# Nanobody design against the transcriptional regulator CueR

The target was CueR, a helix-turn-helix transcriptional regulator from Alphaproteobacteria. Its binding site was mostly helical, with a hydrophobic patch among lysines, arginines and some acidic residues.

Target sequence, possibly a single domain: MNIGEAAKKSNLPIKTVRFYSDIGLINPKTNENSNYRIFTNQDIEKLLFVGKARKFNFSIEECRELLSLYENRTRSSSEVKKLTLKKIDEIDQKMSELNSLKKELSRVAKSCSGDQRPECPIIGFLANKEN

Starting nanobody: EVQLVESGGGVVQPGRSLRLSCAASGFTFSLADMHWVRQAPGKGLEWIGNINSLGSTDYNPSLKSLVTISRDDSTNTLYLQMNSLRAEDTAIYYCAREPDPFTYDPDDDDDDDYWGKGTLVTVSS

Here is the predicted structure of the unmutated complex.
């Protein structure tokens, strides 16, 4: 099937399907004389898989590894679990960083009177020389 | 509308380092996942790596020790640092914006809007 049909069946924009193919995340066959991409039903399954994995912030290389595990039915579930736990840890680290930022902004906002006075801790914080 | 303009290419001696830049406009750069891709003469596209909107990087394993991707959201600029260049690194280098699978793209007729035009790097002694 062509890229337009593949995009429709995978619920992805054509632009996204083309991009995943261009970077080698999905490898449809090409007609050697025309260079048109030919997508199989298996390619559609991979597109659905990759679209979901990217939604959950798996990296390109993590998507390749997950696809390899998906295609290799002899691979152990422990390998998939290891990748998933690594991703959870990365998410926890980012949440901690965002929470620290939120606490700092909250502290600065709480210190600001919000009136006509020229002195405002928010401005001082944003103008920090250590930027 | 969407524009990606690579620069910093040129002729460089083997073993040297080179830093490429990609100036972005026409979209919210800070929310985009950005990629570098290259095409050597007579070859297909080779993915180099990406940097997501949170700053996490991900690289082609064959190039991981040779490249570093960074971004500056205040200037809408993507960077590729390449070290220990070899003749096989001769290629056109493209930056790319990853299309968002969840957001309708309001731009029409823009099949190629996620790629820049490329900058040529020639590694020659």

Numbering is sequential along each chain and follows no antibody scheme. All structures were predicted, and each binding outcome was computed from them rather than measured.

In the starting model, binder H35, W47, P99 and W115 covered the patch formed by target F19, I23 and I60. Binder D33 and E98 made salt bridges with target R54, binder D58 hydrogen-bonded to target residues 59 to 61, and a run of CDR3 aspartates faced target K15 and R18. Each mutant was built on the incumbent, the best design so far, and compared with it.

## 1. Positions 101 and 104

The first mutant carried two CDR3 swaps, P to Q at position 101 and Y to D at position 104. P101 had only grazed target L12, P13, T16 and Y20, while Y104 had no consistent partner.

Predicted affinity increased, and both swaps were kept. Q101 lay against target L12 and G51, hydrogen-bonding to Y20 and the G51 backbone. Binder P106 and D108 also gained contacts along target residues 13 to 15. Since D104 made no lasting contact, the glutamine's amide seemed the likelier cause, though neither swap was tested alone.

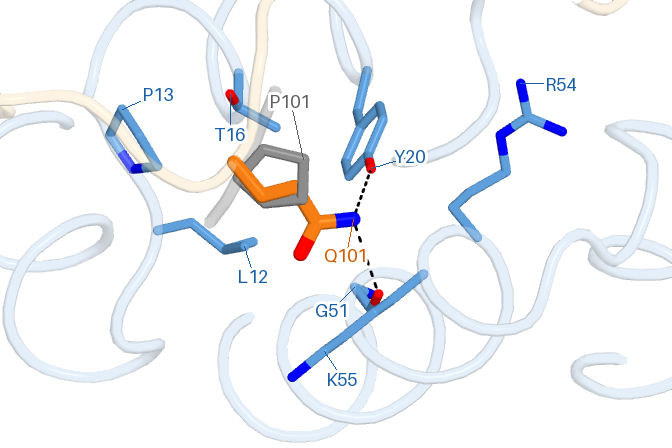
P to Q at position 101 near target L12, Y20 and G51, with the old side chain gray, the new one orange and target residues blue. These views use one predicted model apiece and draw its polar contacts as dashes; only those that persist from model to model count as bonds in the text.

## 2. Position 99

This swap was P to D at position 99 in CDR3, where the proline had rested against target K15, T16 and F19.

The change was expected to hurt and was dropped. D99 formed a salt bridge with target K15, but both it and binder E98 lost contact with target F19, and binder Q101 lost its hydrogen bond to target G51. The new charge pair probably could not make up for the packing and loop shape that proline supplied.

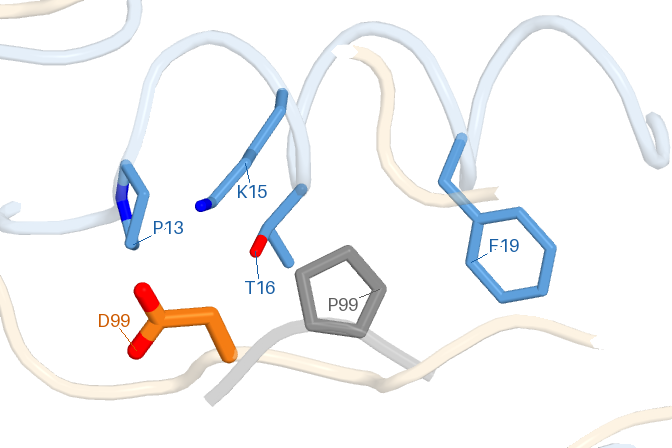
P to D at position 99, with target P13, K15, T16 and F19.

## 3. Position 54

In CDR2, the mutant changed L to W at position 54. The leucine had touched target K94.

Predicted affinity rose, making this the incumbent. W54 kept the K94 contact and also reached target N57, suggesting that the broad indole ring covered surface that leucine could not.

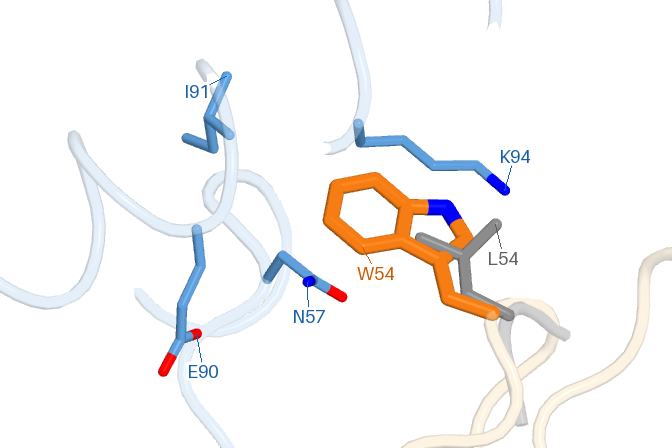
L to W at position 54, with target N57, E90, I91 and K94.

## 4. Position 109

Next came D to L at position 109 in CDR3. The aspartate had leaned on target I14 and formed a salt bridge with target R18.

Predicted affinity was about the same, so the incumbent stayed. L109 found no stable partner, and binder P106 and D108 lost contacts, while binder D100 and Q101 gained them with target T16 and G51, respectively. Either these shifts balanced out or the salt bridge had contributed little.

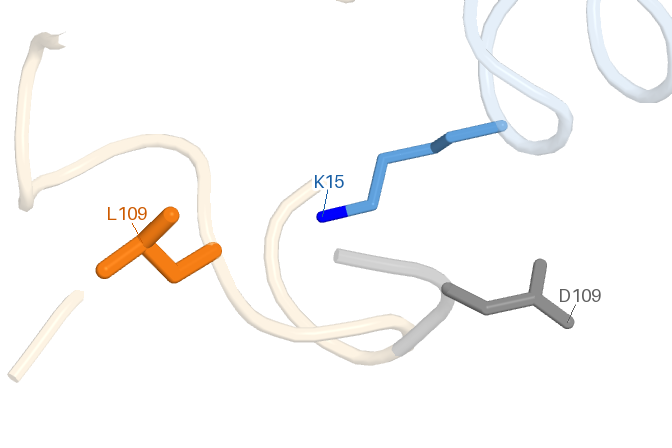
D to L at position 109 near target K15, with the old binder superimposed on the new pose.

## 5. Positions 54 and 101

This mutant combined W to L at position 54 with Q to P at position 101, restoring two starting residues. W54 had contacted target N57 and K94. Q101 had touched target L12 and K55 and hydrogen-bonded to the G51 backbone.

Predicted affinity decreased sharply, and the incumbent was retained. L54 reached only target K94, and P101 only target P13. The loss could not be divided between the swaps, but D104 was still present, so it apparently could not sustain the earlier gains alone.

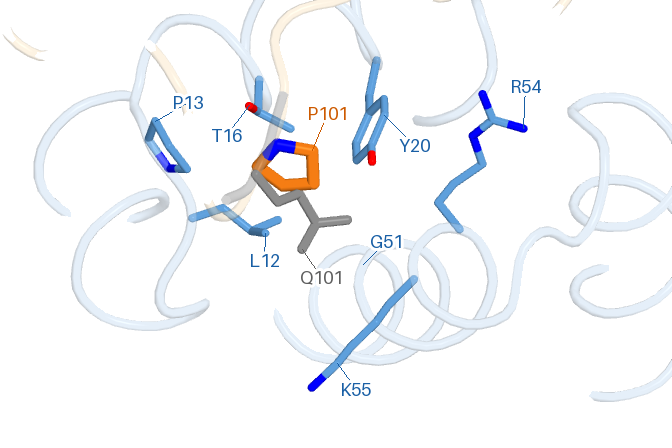
Q to P at position 101, with target L12, P13, Y20, G51 and K55.

## 6. Position 98

The swap here was E to I at position 98 in CDR3. The glutamate had lain against target F19 while forming a salt bridge with target R54.

It was expected to hurt badly and was discarded. The mutant could not be placed reliably on the target, so its contacts were unknown. Plausibly, the uncharged, branched isoleucine deprived R54 of an important partner and fitted the space poorly.

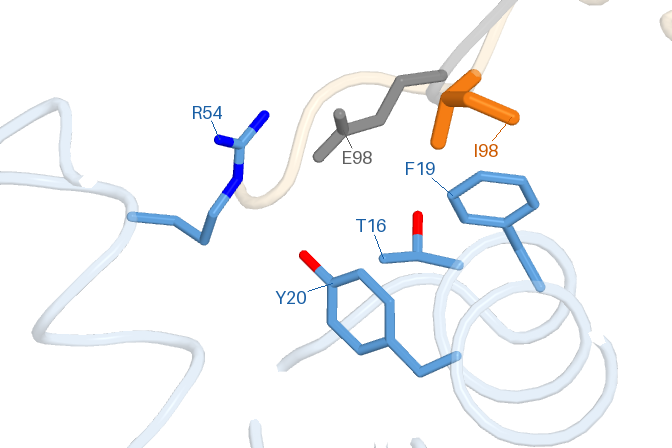
E to I at position 98, with target T16, F19, Y20 and R54.

## 7. Position 109

With D to M at position 109, a flexible nonpolar side chain replaced the aspartate that had engaged target I14 and R18.

Predicted affinity hardly moved, and D109 remained. M109 merely brushed target K15. As with leucine, binder P106 lost its contacts while D100 and Q101 gained some, again suggesting that this salt bridge was dispensable.

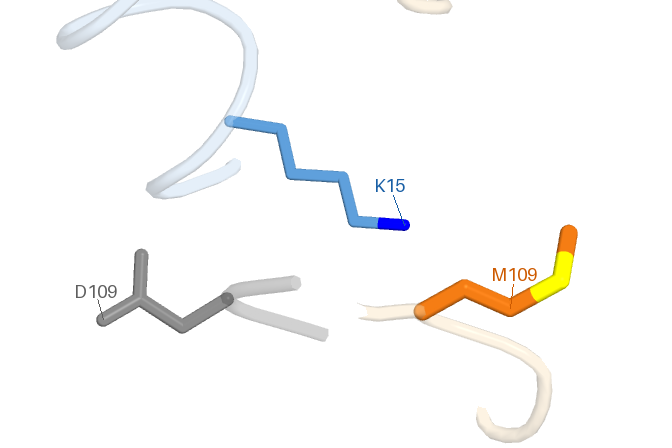
D to M at position 109 near target K15, with the old binder overlaid on the new pose.

## 8. Position 59

Changing Y to F at position 59 removed a hydroxyl from a CDR2 residue that had only skimmed target E61.

The swap was expected neither to help nor to hurt and was not kept. F59 made the same marginal contact, so the hydroxyl probably did little at the interface. Binder P106 lost its backbone hydrogen bond to target I14 at no evident cost.

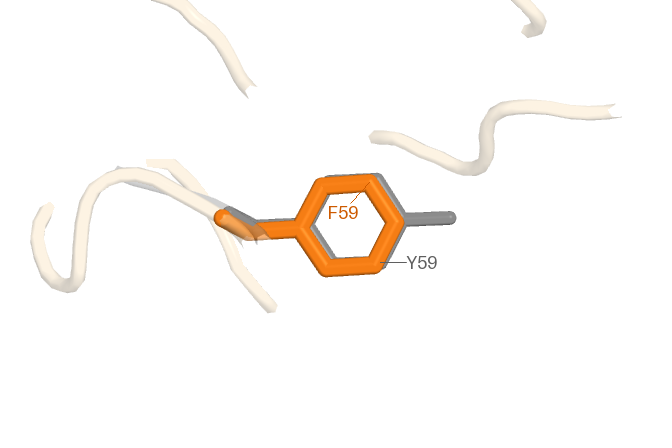
Y to F at position 59, with no target residue near enough to draw.

## 9. Position 109

This mutant had D to T at position 109, putting a small, neutral polar residue where aspartate had met target I14 and R18.

The incumbent stood, as predicted affinity was essentially unchanged. T109 made no persistent contact. Binder P106 and D108 lost contacts, while binder Q101 settled against target G51 and binder Y114 against target R18. The position seemed indifferent to polarity as well as charge.

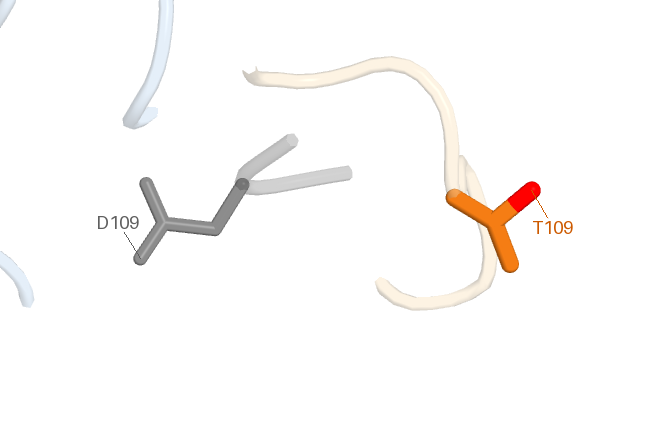
D to T at position 109, with the old binder overlaid on the new pose and no target residue close enough to show.

## 10. Positions 58 and 106

Two swaps came together, D to H at position 58 in CDR2 and P to W at position 106 in CDR3. D58 had hydrogen-bonded to target S59 and the backbone of I60 and E61. P106 had touched target P13 and shared a backbone hydrogen bond with I14.

A large decrease in predicted affinity followed, and neither swap was kept. H58 still sat against target S59 and E61, but without the hydrogen bonds. W106 lay along target N11, L12 and P13, and binder D110 lost its backbone bond to target K15. Aspartate is well suited to capping exposed backbone amides at the start of a helix, so its loss was the likelier cause, although no mutant isolated it.

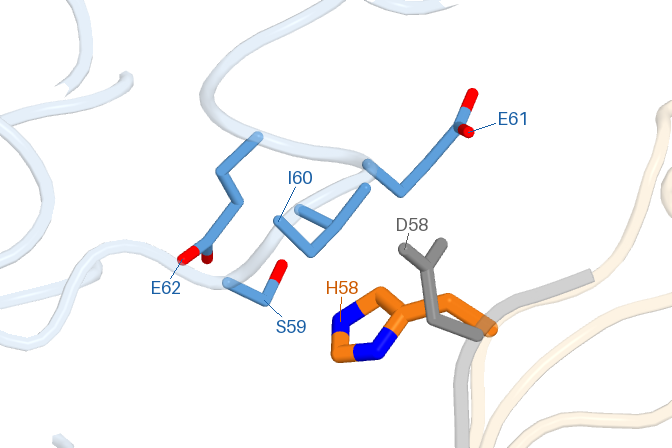
D to H at position 58, with target S59, I60, E61 and E62.

## 11. Position 106

A single swap, P to E at position 106, replaced the proline that had contacted target P13 and the I14 backbone.

Predicted affinity stayed level, and the proline was retained. E106 had no regular contact with the target, and binder D108 lost its salt bridge to target K15. Binder R97, however, no longer sat near that lysine, and relief of this repulsion may have offset the losses.

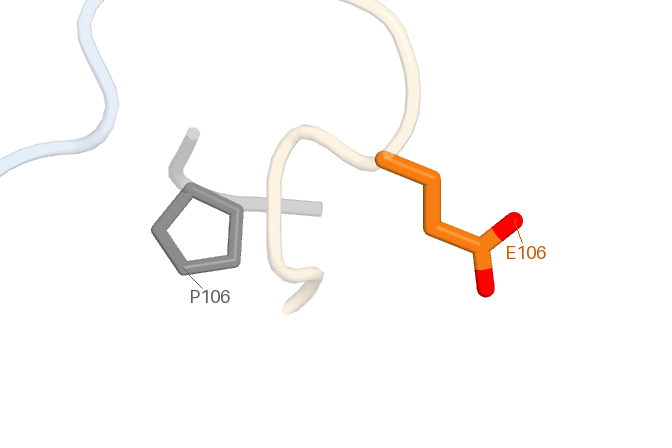
P to E at position 106, with the old binder superimposed on the new pose and no target residue within drawing range.

## 12. Positions 106 and 109

This mutant paired P to F at position 106 with D to Y at position 109. Between them, the old residues had engaged target P13, I14 and R18.

No real change in affinity was predicted, so the incumbent held. F106 spread over target N11, L12 and P13, and Y109 met target I3 and I14, perhaps trading polar bonds for packing of similar value. F106 touched the same residues as W106 had, adding to the suspicion that H58 caused the drop in mutant 10.

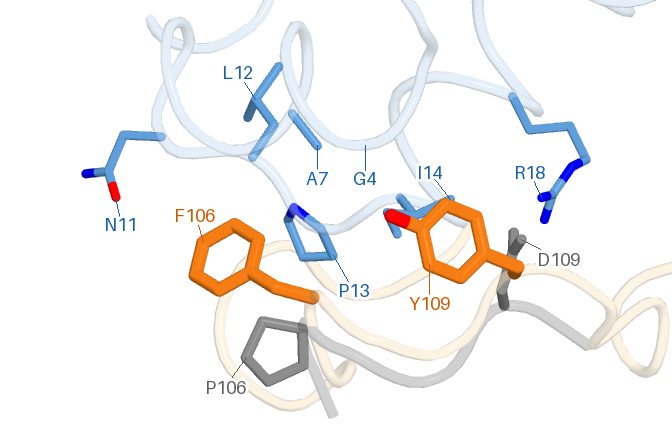
P to F at position 106 and D to Y at position 109, with target N11, L12, P13, I14 and R18.

## 13. Position 110

Here the swap was D to Y at position 110 in CDR3. In the incumbent, D110 had hydrogen-bonded through its backbone to target K15.

The mutant roughly matched the incumbent in predicted affinity and was set aside. Y110 did not engage the target consistently, binder P106 lost its contacts, and binder Q101 gained packing with target G51. This part of the loop appeared to tolerate rearrangement.

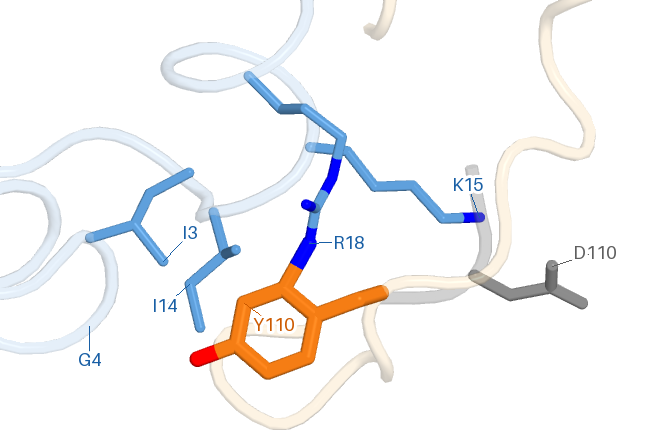
D to Y at position 110, with target I3, I14, K15 and R18.

## 14. Position 114

At the end of CDR3, the mutant changed Y to D at position 114. The tyrosine had rested on target K15 and F19.

This swap was expected to help and entered the incumbent. D114 formed a salt bridge with target K15, while binder D113 lost its own. Binder D58, Q101 and T103 gained packing with target I60, G51 and P13, respectively. Because one salt bridge replaced another, the benefit may have come from a better placed charge or closer seating overall.

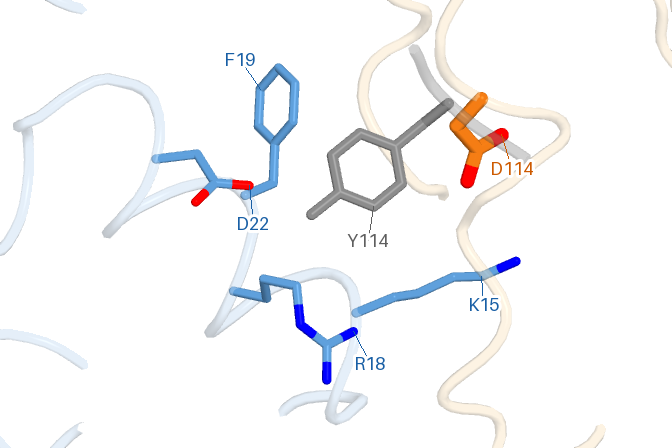
Y to D at position 114, with target K15, R18, F19 and D22.

## 15. Position 102

Swapping F to Y at position 102 added a hydroxyl to a CDR3 ring that had lain against target K55.

Predicted affinity held steady, and F102 stayed. Y102 made the same contact and no new hydrogen bond, so the hydroxyl seemed to add nothing.

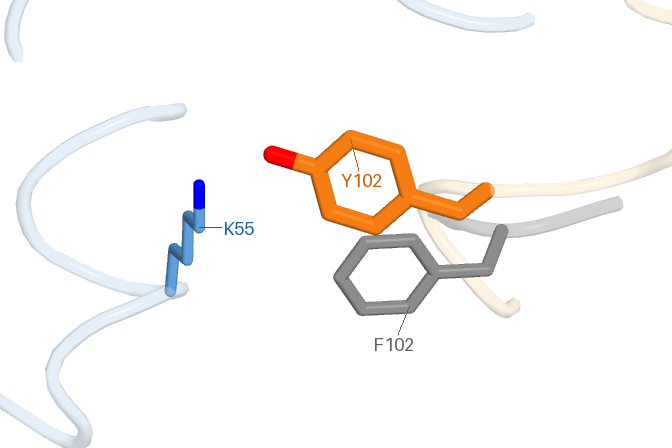
F to Y at position 102, with target K55.

## The resulting design

The best design was mutant 14, which carried L to W at position 54, P to Q at position 101, Y to D at position 104 and Y to D at position 114. Its predicted affinity was far above that of the start, and its interface was modelled with moderate confidence.

Final sequence: EVQLVESGGGVVQPGRSLRLSCAASGFTFSLADMHWVRQAPGKGLEWIGNINSWGSTDYNPSLKSLVTISRDDSTNTLYLQMNSLRAEDTAIYYCAREPDQFTDDPDDDDDDDDWGKGTLVTVSS

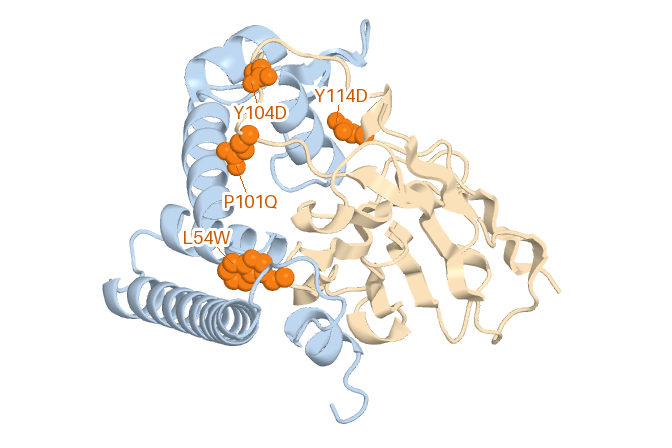
The whole final complex, with the target pale blue, the binder pale orange and side chains that differ from the start as orange spheres.

## What this target wants from a binder

The predictions favored precisely placed acidic side chains: binder E98, alongside D33, at target R54; binder D114 at target K15; and probably binder D58 at the backbone of target I60 and E61. They also favored a large aromatic at position 54, against target N57, I91 and K94, and probably glutamine at 101 to hydrogen-bond with target Y20 and G51. Proline was preferred to aspartate at 99, over target F19. Binder H35, W47 and W115 also covered the hydrophobic patch, but like D33 they were never varied.

Swaps to avoid were those that disturbed these anchors: a nonpolar residue like isoleucine at 98, a salt bridge gained at the expense of packing at 99, and probably histidine at 58. Changes at binder positions 59, 102, 106, 109 and 110 brought no predicted gain, even when they created new contacts.